Substitutions in a nanobody directed at a peptidylprolyl isomerase

The starting design is a 119-residue nanobody modelled against a peptidylprolyl isomerase, or possibly one domain of it. All structures are computed, and each effect on binding is a judgement of a predicted interface, not a measurement.

Target: MGVTKETITPGNGTNYPKPGDTVTMHYTGTLENGKKFDSSRDRNEYFVTKIGVGKVIKGWDEGVPQMSLGERAKLTITPDYGYGAAGVGNGLIPGNATLIFDVELIKIN

Starting design: QVQLQESGGGLVQSGGSLRLSCAASRNISDLSVMGWYRQAPGNQRELVASINKLGIIKYVDSVKGRFTISRDIAENTVYLQMNSLNPEDTAVYYCKGELIRGLEIDSYWGKGTQVTVSS

Co-folded model of the target and the binder:
Amino acid sequence: MGVTKETITPGNGTNYPKPGDTVTMHYTGTLENGKKFDSSRDRNEYFVTKIGVGKVIKGWDEGVPQMSLGERAKLTITPDYGYGAAGVGNGLIPGNATLIFDVELIKIN
Amino acid sequence: QVQLQESGGGLVQSGGSLRLSCAASRNISDLSVMGWYRQAPGNQRELVASINKLGIIKYVDSVKGRFTISRDIAENTVYLQMNSLNPEDTAVYYCKGELIRGLEIDSYWGKGTQVTVSS
């Protein structure tokens, strides 16, 4: 599986995002070595996007719908579900990187 | 959104130096990549130099060894030190910031500052 979810704080267990839903989240992304490459929490700004429609990396599109409203979870994402062999950001995320995201699902629609 | 304001352009003789500054309206440590682009009349805008959140730097070959990009996070400012200028460096120089979130890249551009190098 290209994404694995480990729950940190349970959500409500009933409301899950569906493809096309707008989700409001916080996230912190790190590489396997612990190096942080991005965080909405550092910007003090929620991340809002449509889920399940290819606007975000595949690991998010498949991992976030497994989270219920209010859940905080660690998503571990293989490179093929992330930014692949090319990476992104001029080396910000190197090629073939496994990504670790601490994600909190704040709001659905 | 992010507002970017360039300064430091002007007229300089060949062999001279200029330092460009790009002041940002918010914390530049929030942005994934910042950089300088330039556009001469009749040409497309081209990358000159970039620096990402981790401090990784890229230069176009024509400016390597002559230009230095740097940033001051406390002042929310990115700099381009331009040494050994020649007339081919004449262009409008633009500051760019990028925020990469998933597959979306949001871009923010300054208004540009003119650099003119006389022979």
């Amino acid at each position: 599986m290209g994404v694995t979810k480990e729950t940190i704080t349970p959500g409500n267990g009933t409301n899950y995002p569906k493809p096309g839903d707008t989700v409001t989240m916080h996230y912190t992304g790190t590489l396997e070595n612990g190096k942080k490459f991005d965080s909405s929490r550092d910007r003090n700004e929620y991340f809002v996007t449509k889920i399940g429609v290819g606007k975000v990396i595949k690991g998010w599109d498949e991992g976030v719908p497994q989270m219920s409203l209010g859940e905080r979870a660690k998503l571990t994402i293989t490179p093929d579900y992330g930014y692949g062999a090319a990476g992104v950001g001029n080396g910000l995320i190197p090629g073939n990187a496994t990504l670790i995201f601490d994600v909190e699902l704040i709001k659905i629609n | 959104q992010v507002q970017l304001q360039e300064s430091g352009g002007g007229l300089v003789q060949s062999g001279g130096s200029l330092r460009l500054s790009c002041a940002a309206s918010r914390n530049i440590s929030d942005l994934s990549v910042m950089g300088w682009y330039r556009q001469a009349p009749g040409n497309q805008r081209e990358l000159v130099a970039s620096i990402n959140k981790l401090g990784i730097i890229k230069y176009v070959d024509s400016v390597k060894g002559r230009f230095t990009i740097s940033r001051d996070i406390a002042e929310n400012t990115v700099y381009l030190q331009m040494n050994s200028l020649n007339p081919e460096d004449t262009a409008v120089y633009y500051c760019k910031g990028e925020l990469i979130r998933g597959l979306e890249i949001d871009s923010y551009w300054g208004k540009g500052t003119q650099v003119t190098v006389s022979s």

Numbering runs sequentially along each chain. CDR2 lies along the target's G89–L92 loop, with hydrogen bonds from S50 and N52, while its K53 forms a salt bridge with target D38. In CDR1, R26 pairs with target E45, D30 meets target R43 and V33 rests on target G89. CDR3 reaches target R43, F47, V88 and K55–I57, and its G102 backbone hydrogen-bonds to target Y83. Each variant is built on and compared with the best so far, called the working design.

1. The I56D/E104Q variant is predicted to bind no differently from the starting design, which is retained. Aspartate only grazes target G91, where isoleucine rested, and glutamine gives up the faint contact of E104 with target K55. Neither contact seems essential here.

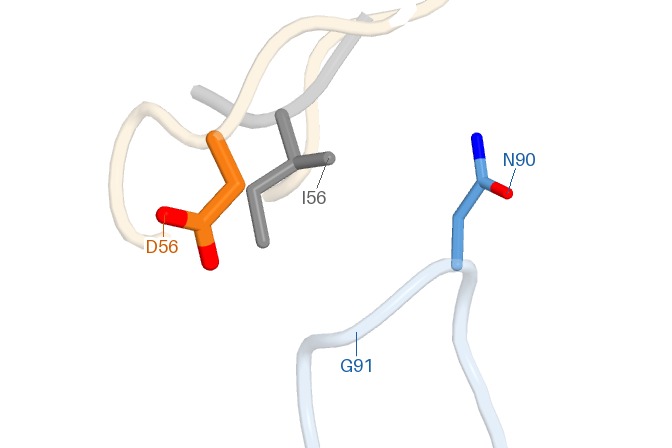
I56D near target N90 and G91, with the old side chain gray, the new one orange and target residues blue, as in all close-ups. These views use one predicted model apiece and draw its polar contacts as dashes; the text counts only contacts that most of the models share.

2. If S50G/E104G is applied, predicted binding goes down, and the binder has no reliable placement. Glycine removes the hydroxyl that bonded to target N90 and the side chain that brushed target K55. Since design 1 tolerates losing the latter contact, S50G is the likelier cause, though added CDR3 flexibility could contribute.

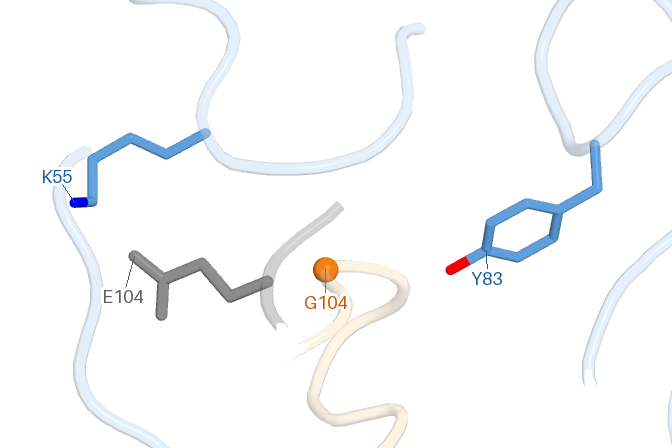
E104G with target K55 and Y83.

3. For the binder carrying N52T/I56V, predicted association is favored over the starting design. T52 trades hydrogen bonds to the target G89 and N90 backbone for contact with target L92, while V56 still covers target G91. Binder L54 gains target F37, and the K53 salt bridge disappears. Compact, branched side chains may seat CDR2 better against this nonpolar patch. The variant becomes the working design.

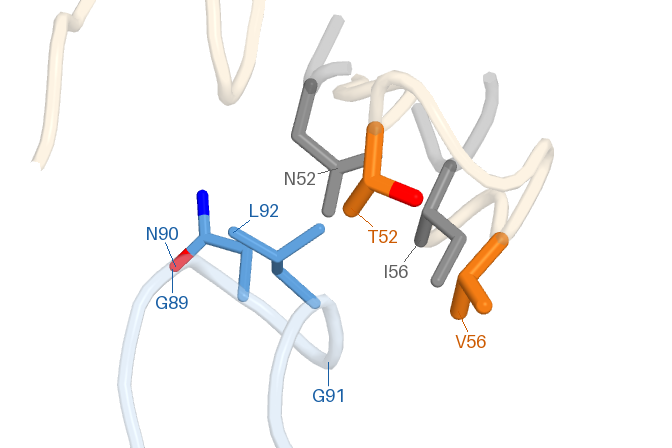
N52T/I56V along target G89, N90, G91 and L92.

4. The S50K/V56A variant is a much weaker predicted binder than the working design, and its position is uncertain. Lysine puts a long, charged chain where a small hydroxyl met target N90, and alanine offers less surface to target G91. Crowding and lost contact are both plausible.

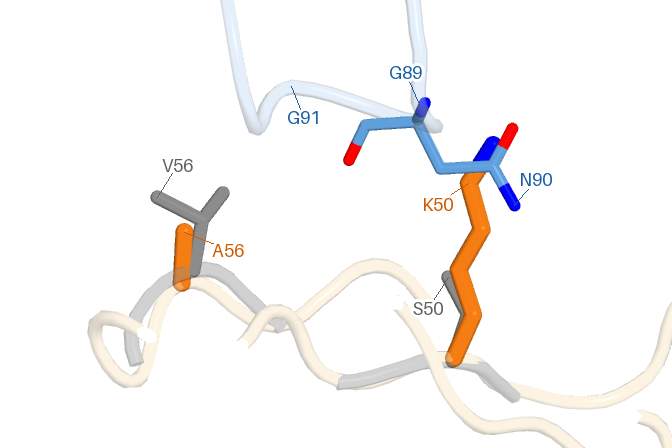
S50K/V56A laid onto the earlier design's pose, near target G89, N90 and G91.

5. With V33Y/V56T applied, binding is expected to fall. Y33 extends from target G89 to N90, the S50 hydrogen bond to that asparagine is lost, and T56 only skims target G91. The ring may disturb S50's interaction, and the return of the K53 salt bridge does not compensate.

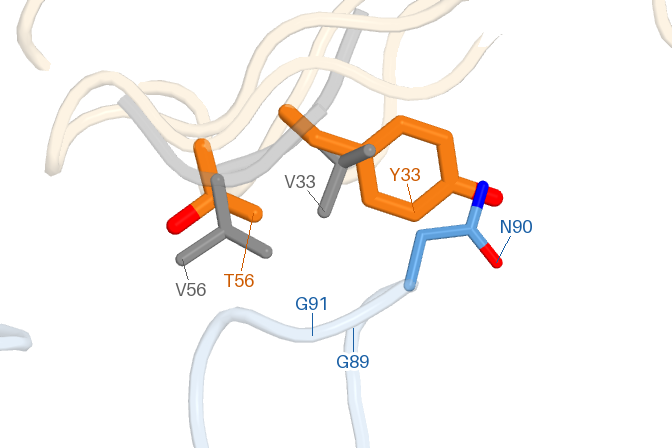
V33Y/V56T beside target G89, N90 and G91.

6. For T52N/L99I, modelled association is disfavored. N52 recovers its bonds to the target backbone, but binder L54 leaves target F37 and binder V56 leaves target G91. I99 loses leucine's slight contact with target R43. The K53 salt bridge returns, and L103 gains a backbone bond to target K55. Extra polar bonds thus bring no net benefit, although the reversal at 52 is not tested alone.

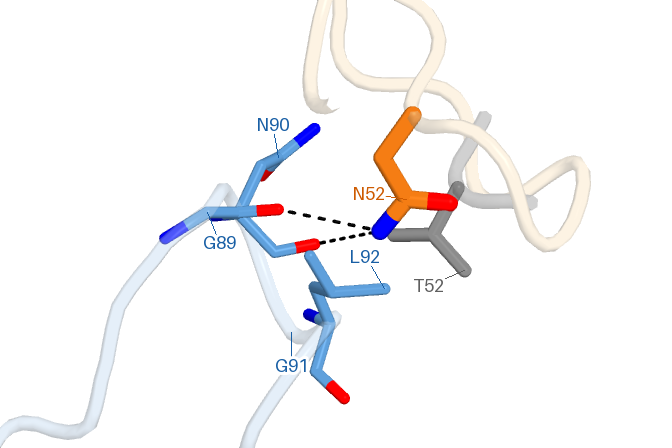
T52N with target G89, N90, G91 and L92.

7. The V33H/L103W variant is predicted to be a far weaker binder, with no dependable binding geometry. Rings replace the valine on target G89 and the leucine on target K55, V56 and I57. Either may be too bulky for its site.

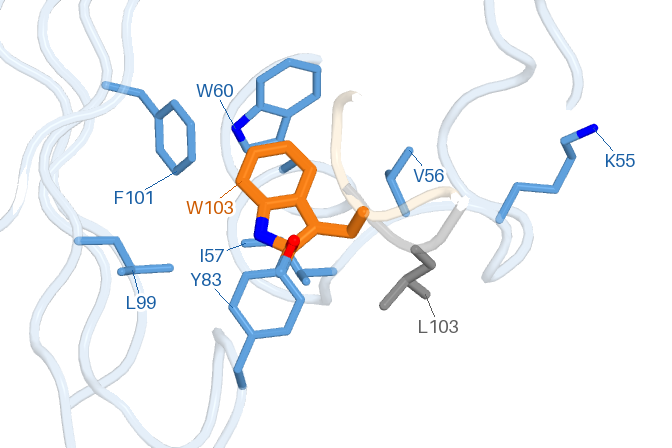
L103W near target K55, V56, I57, W60 and Y83.

8. If L54F/L99F is introduced, computed binding drops sharply and the complex cannot be placed with confidence. Binder L54 had fitted against target K35, F37 and L92, while binder L99 lightly met target R43. Phenylalanine keeps the nonpolar character, which suggests a problem of size or shape at one or both positions.

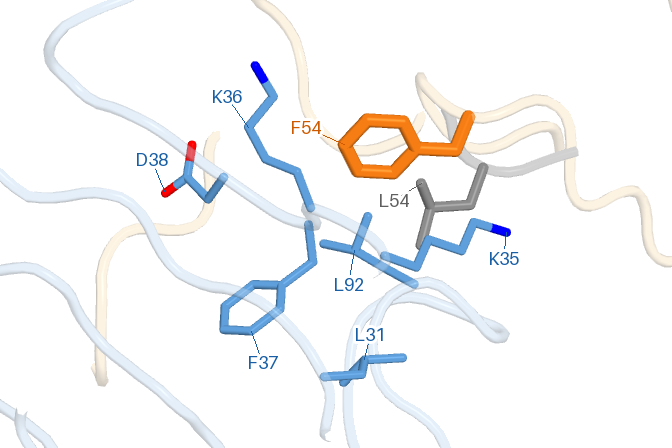
L54F among target K35, F37 and L92.

9. For the binder carrying S50Y/K58H, predicted association is strongly disfavored, and the arrangement is unresolved. Both original residues contact target N90, serine through a hydrogen bond. Glycine, lysine and tyrosine at 50 all appear in poorer designs, consistent with a need for a small hydroxyl, but each comes with another substitution.

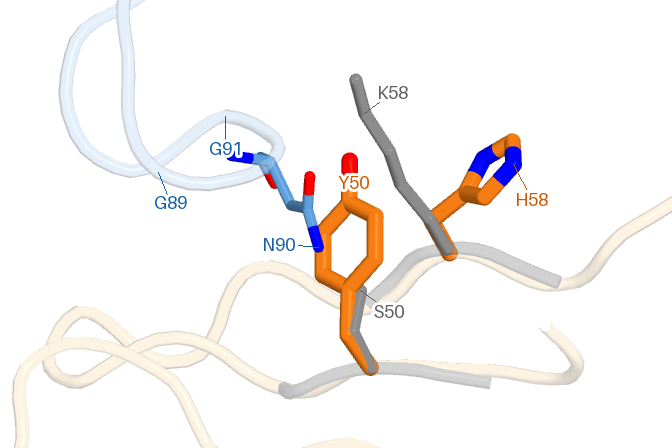
S50Y/K58H laid onto the earlier design's pose, near target G89, N90 and G91.

10. The R101F variant is a weaker predicted binder than the working design. Phenylalanine keeps the contact with target F47 but loses that with target R43, while the K53 salt bridge and L103 backbone bond reappear. Although R101 sits near a like charge, its reach and polarity apparently suit this site better than a nonpolar ring.

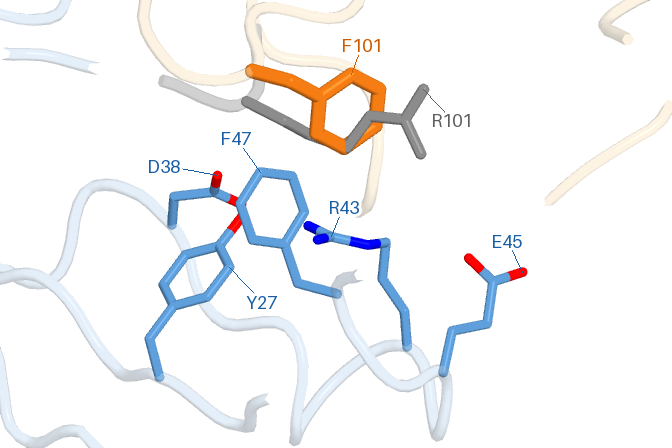
R101F near target R43, E45 and F47.

11. If D30N is applied, predicted binding stays flat, and the working design stands. D30 has no persistent contact in this background, and N30 only brushes target D42. K53 again pairs with target D38. The charge at 30 seems to matter little.

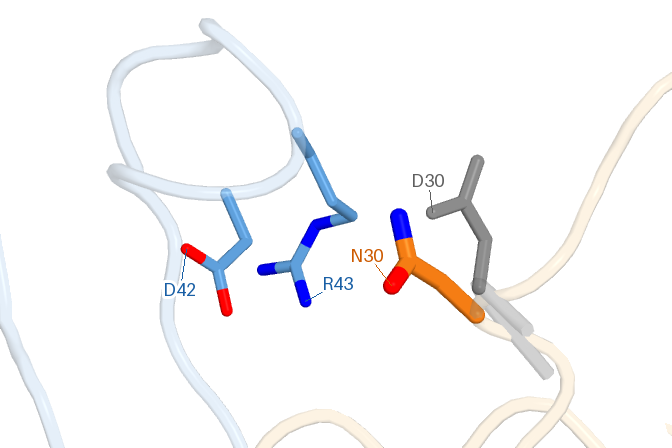
D30N near target D42 and R43.

12. For K58R/L103M, association is computed to be less favorable. R58 meets target N90 as lysine did, and M103 adds target Y83 to leucine's contacts with target K55–I57. The contacts do not explain the decline.

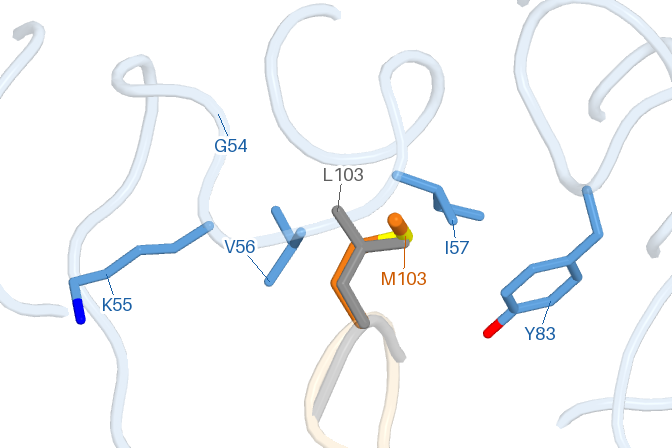
L103M with target K55, V56, I57 and Y83.

13. The L99I/L103F variant is predicted to bind more weakly. I99 again loses touch with target R43, and F103 keeps target V56 and I57 while exchanging target K55 for Y83. Leucine's shape may fit better at either site; L99I is shared with design 6, so the ring cannot be singled out.

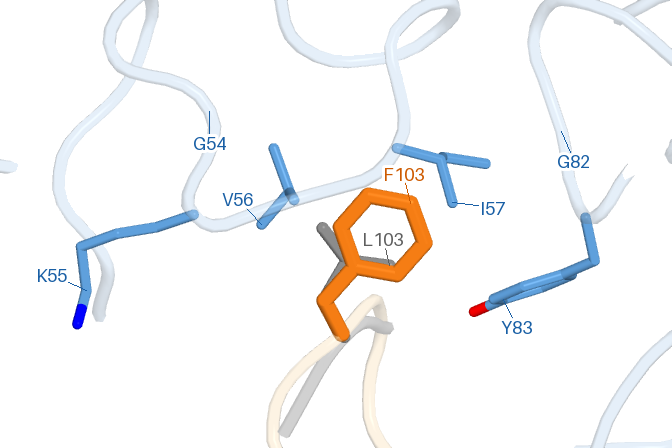
L103F with target K55, V56, I57 and Y83.

14. With D30N/G102L, predicted binding rises greatly. G102 offered only a backbone hydrogen bond to target Y83. Leucine keeps it and fills a pocket lined by target Y27, F47, V56, I57, W60 and F101. N30 now meets target R43, and E104 meets target F47. Because D30N alone is neutral in design 11, burial of leucine in this largely aromatic cavity is the probable source of the gain. Both substitutions enter the working design.

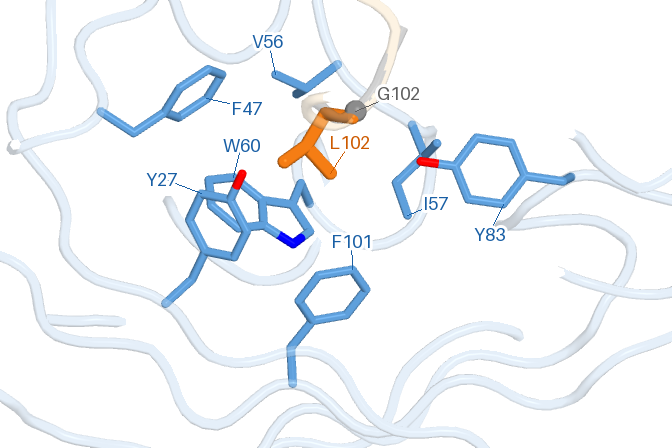
G102L among target Y27, F47, V56, I57, W60, Y83 and F101.

15. For the binder carrying N30I/V33P, modelled association is heavily disfavored. I30 still contacts target R43, P33 spreads from target G89 to N90, and K53 gains a hydrogen bond to the target F37 backbone. However, L102 loses target Y27. Proline's backbone constraint may shift the binder and unseat the pocket leucine.

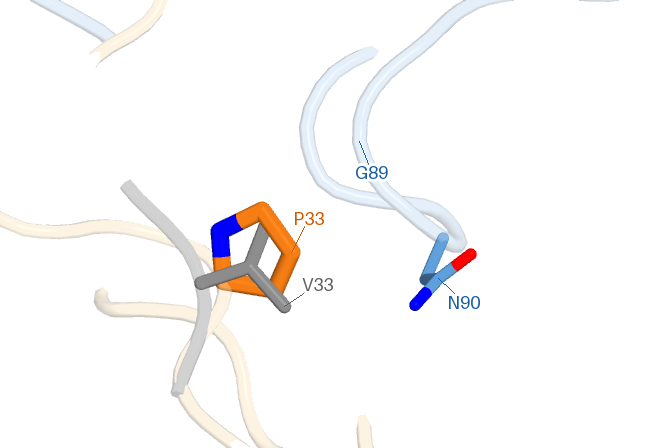
V33P beside target G89 and N90.

16. The R101L/L103I variant is a much weaker binder in the prediction. R101 lay against target R43 and F47 and formed a salt bridge with target E45; leucine makes only glancing contacts. I103 keeps target K55–I57, but L102 loses target Y27 and I57, and E104 leaves target F47. The flanking residues probably help position L102.

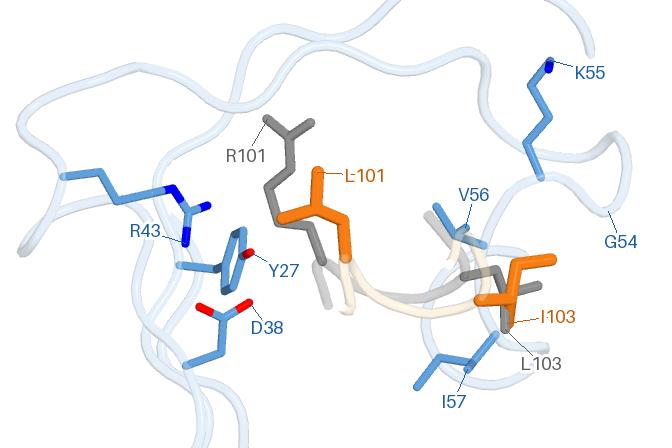
R101L/L103I near target Y27, D38, R43 and K55–I57.

17. If N30K/K53V is applied, binding is expected to go down. K30 leaves target R43 and only grazes target D42, while V53 hardly reaches target F37 and L92, against which lysine lay. Lysine's long hydrocarbon stem may be useful at 53, and a positive charge at 30 may sit poorly near the target arginine.

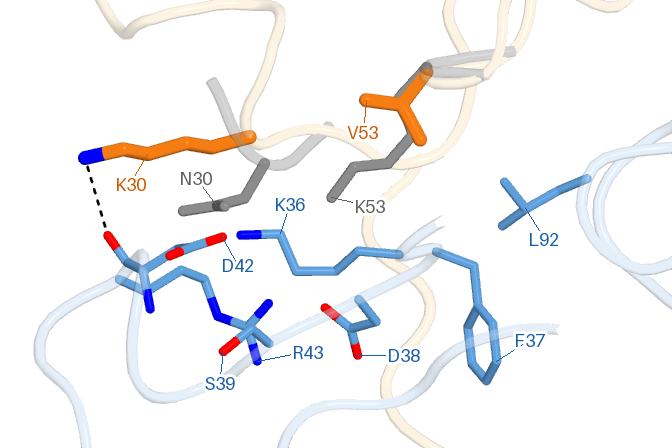
N30K/K53V near target F37, D42, R43 and L92.

18. For G55D, predicted association is favored over the working design. Neither glycine nor aspartate at this CDR2 position makes a lasting target contact, so the contacts do not explain the gain. An effect on loop conformation or overall charge is possible. The substitution is carried forward.

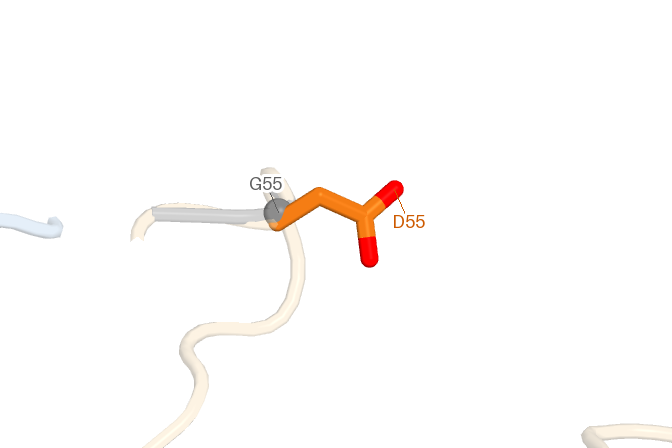
G55D, with no target residue close enough to be drawn.

19. The V56I/L102G variant is a far weaker predicted binder and is not kept. I56 covers target G91 as valine did. G102 retains the backbone bond to target Y83 but empties the pocket, while L54 loses target F37 and E104 loses target F47. Together with design 14, this points to the leucine side chain, though V56I may contribute.

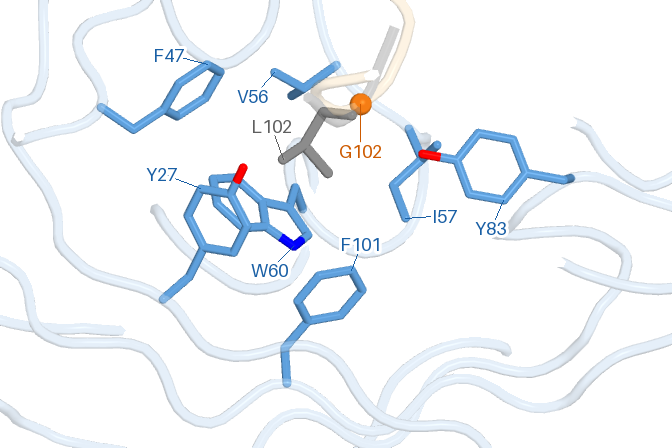
L102G among target Y27, F47, V56, I57, W60, Y83 and F101.

The best design overall is design 18, carrying D30N/N52T/G55D/I56V/G102L. It is predicted to bind far better than the start, and its interface is modelled with confidence.

Final design: QVQLQESGGGLVQSGGSLRLSCAASRNISNLSVMGWYRQAPGNQRELVASITKLDVIKYVDSVKGRFTISRDIAENTVYLQMNSLNPEDTAVYYCKGELIRLLEIDSYWGKGTQVTVSS

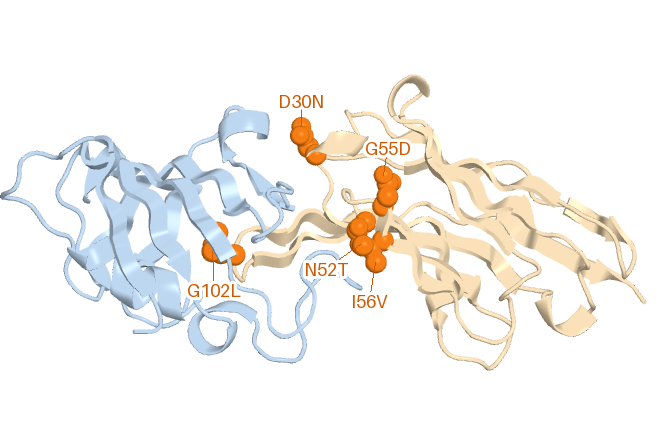
The final complex, with the target pale blue, the binder pale orange and side chains that differ from the start as orange spheres.

Against this target, the predictions chiefly favor filling the pocket formed by target Y27, F47, V56, I57, W60 and F101. Leucine at binder position 102 does so while keeping the backbone bond to target Y83. On either side, they favor arginine at 101, spanning target R43 and F47, and leucine at 103, lying on target K55–I57.

Along the target's G89–L92 loop, the predictions favor compact residues: valine at 33 and 56, serine at 50 for its bond to target N90, and threonine at 52. Binder K53 and L54 supply nonpolar surface to target F37 and L92. Aspartate at 55 helps without direct contact. Most of these preferences rest on paired substitutions and are correspondingly tentative.

The predictions argue against an empty pocket, nonpolar replacements for binder R101, and rings at binder positions 33, 50, 54, 99 or 103. Additional polar contacts are no guarantee of progress: the salt bridge from binder K53 to target D38 recurs in designs that bring no predicted improvement and is absent from the best.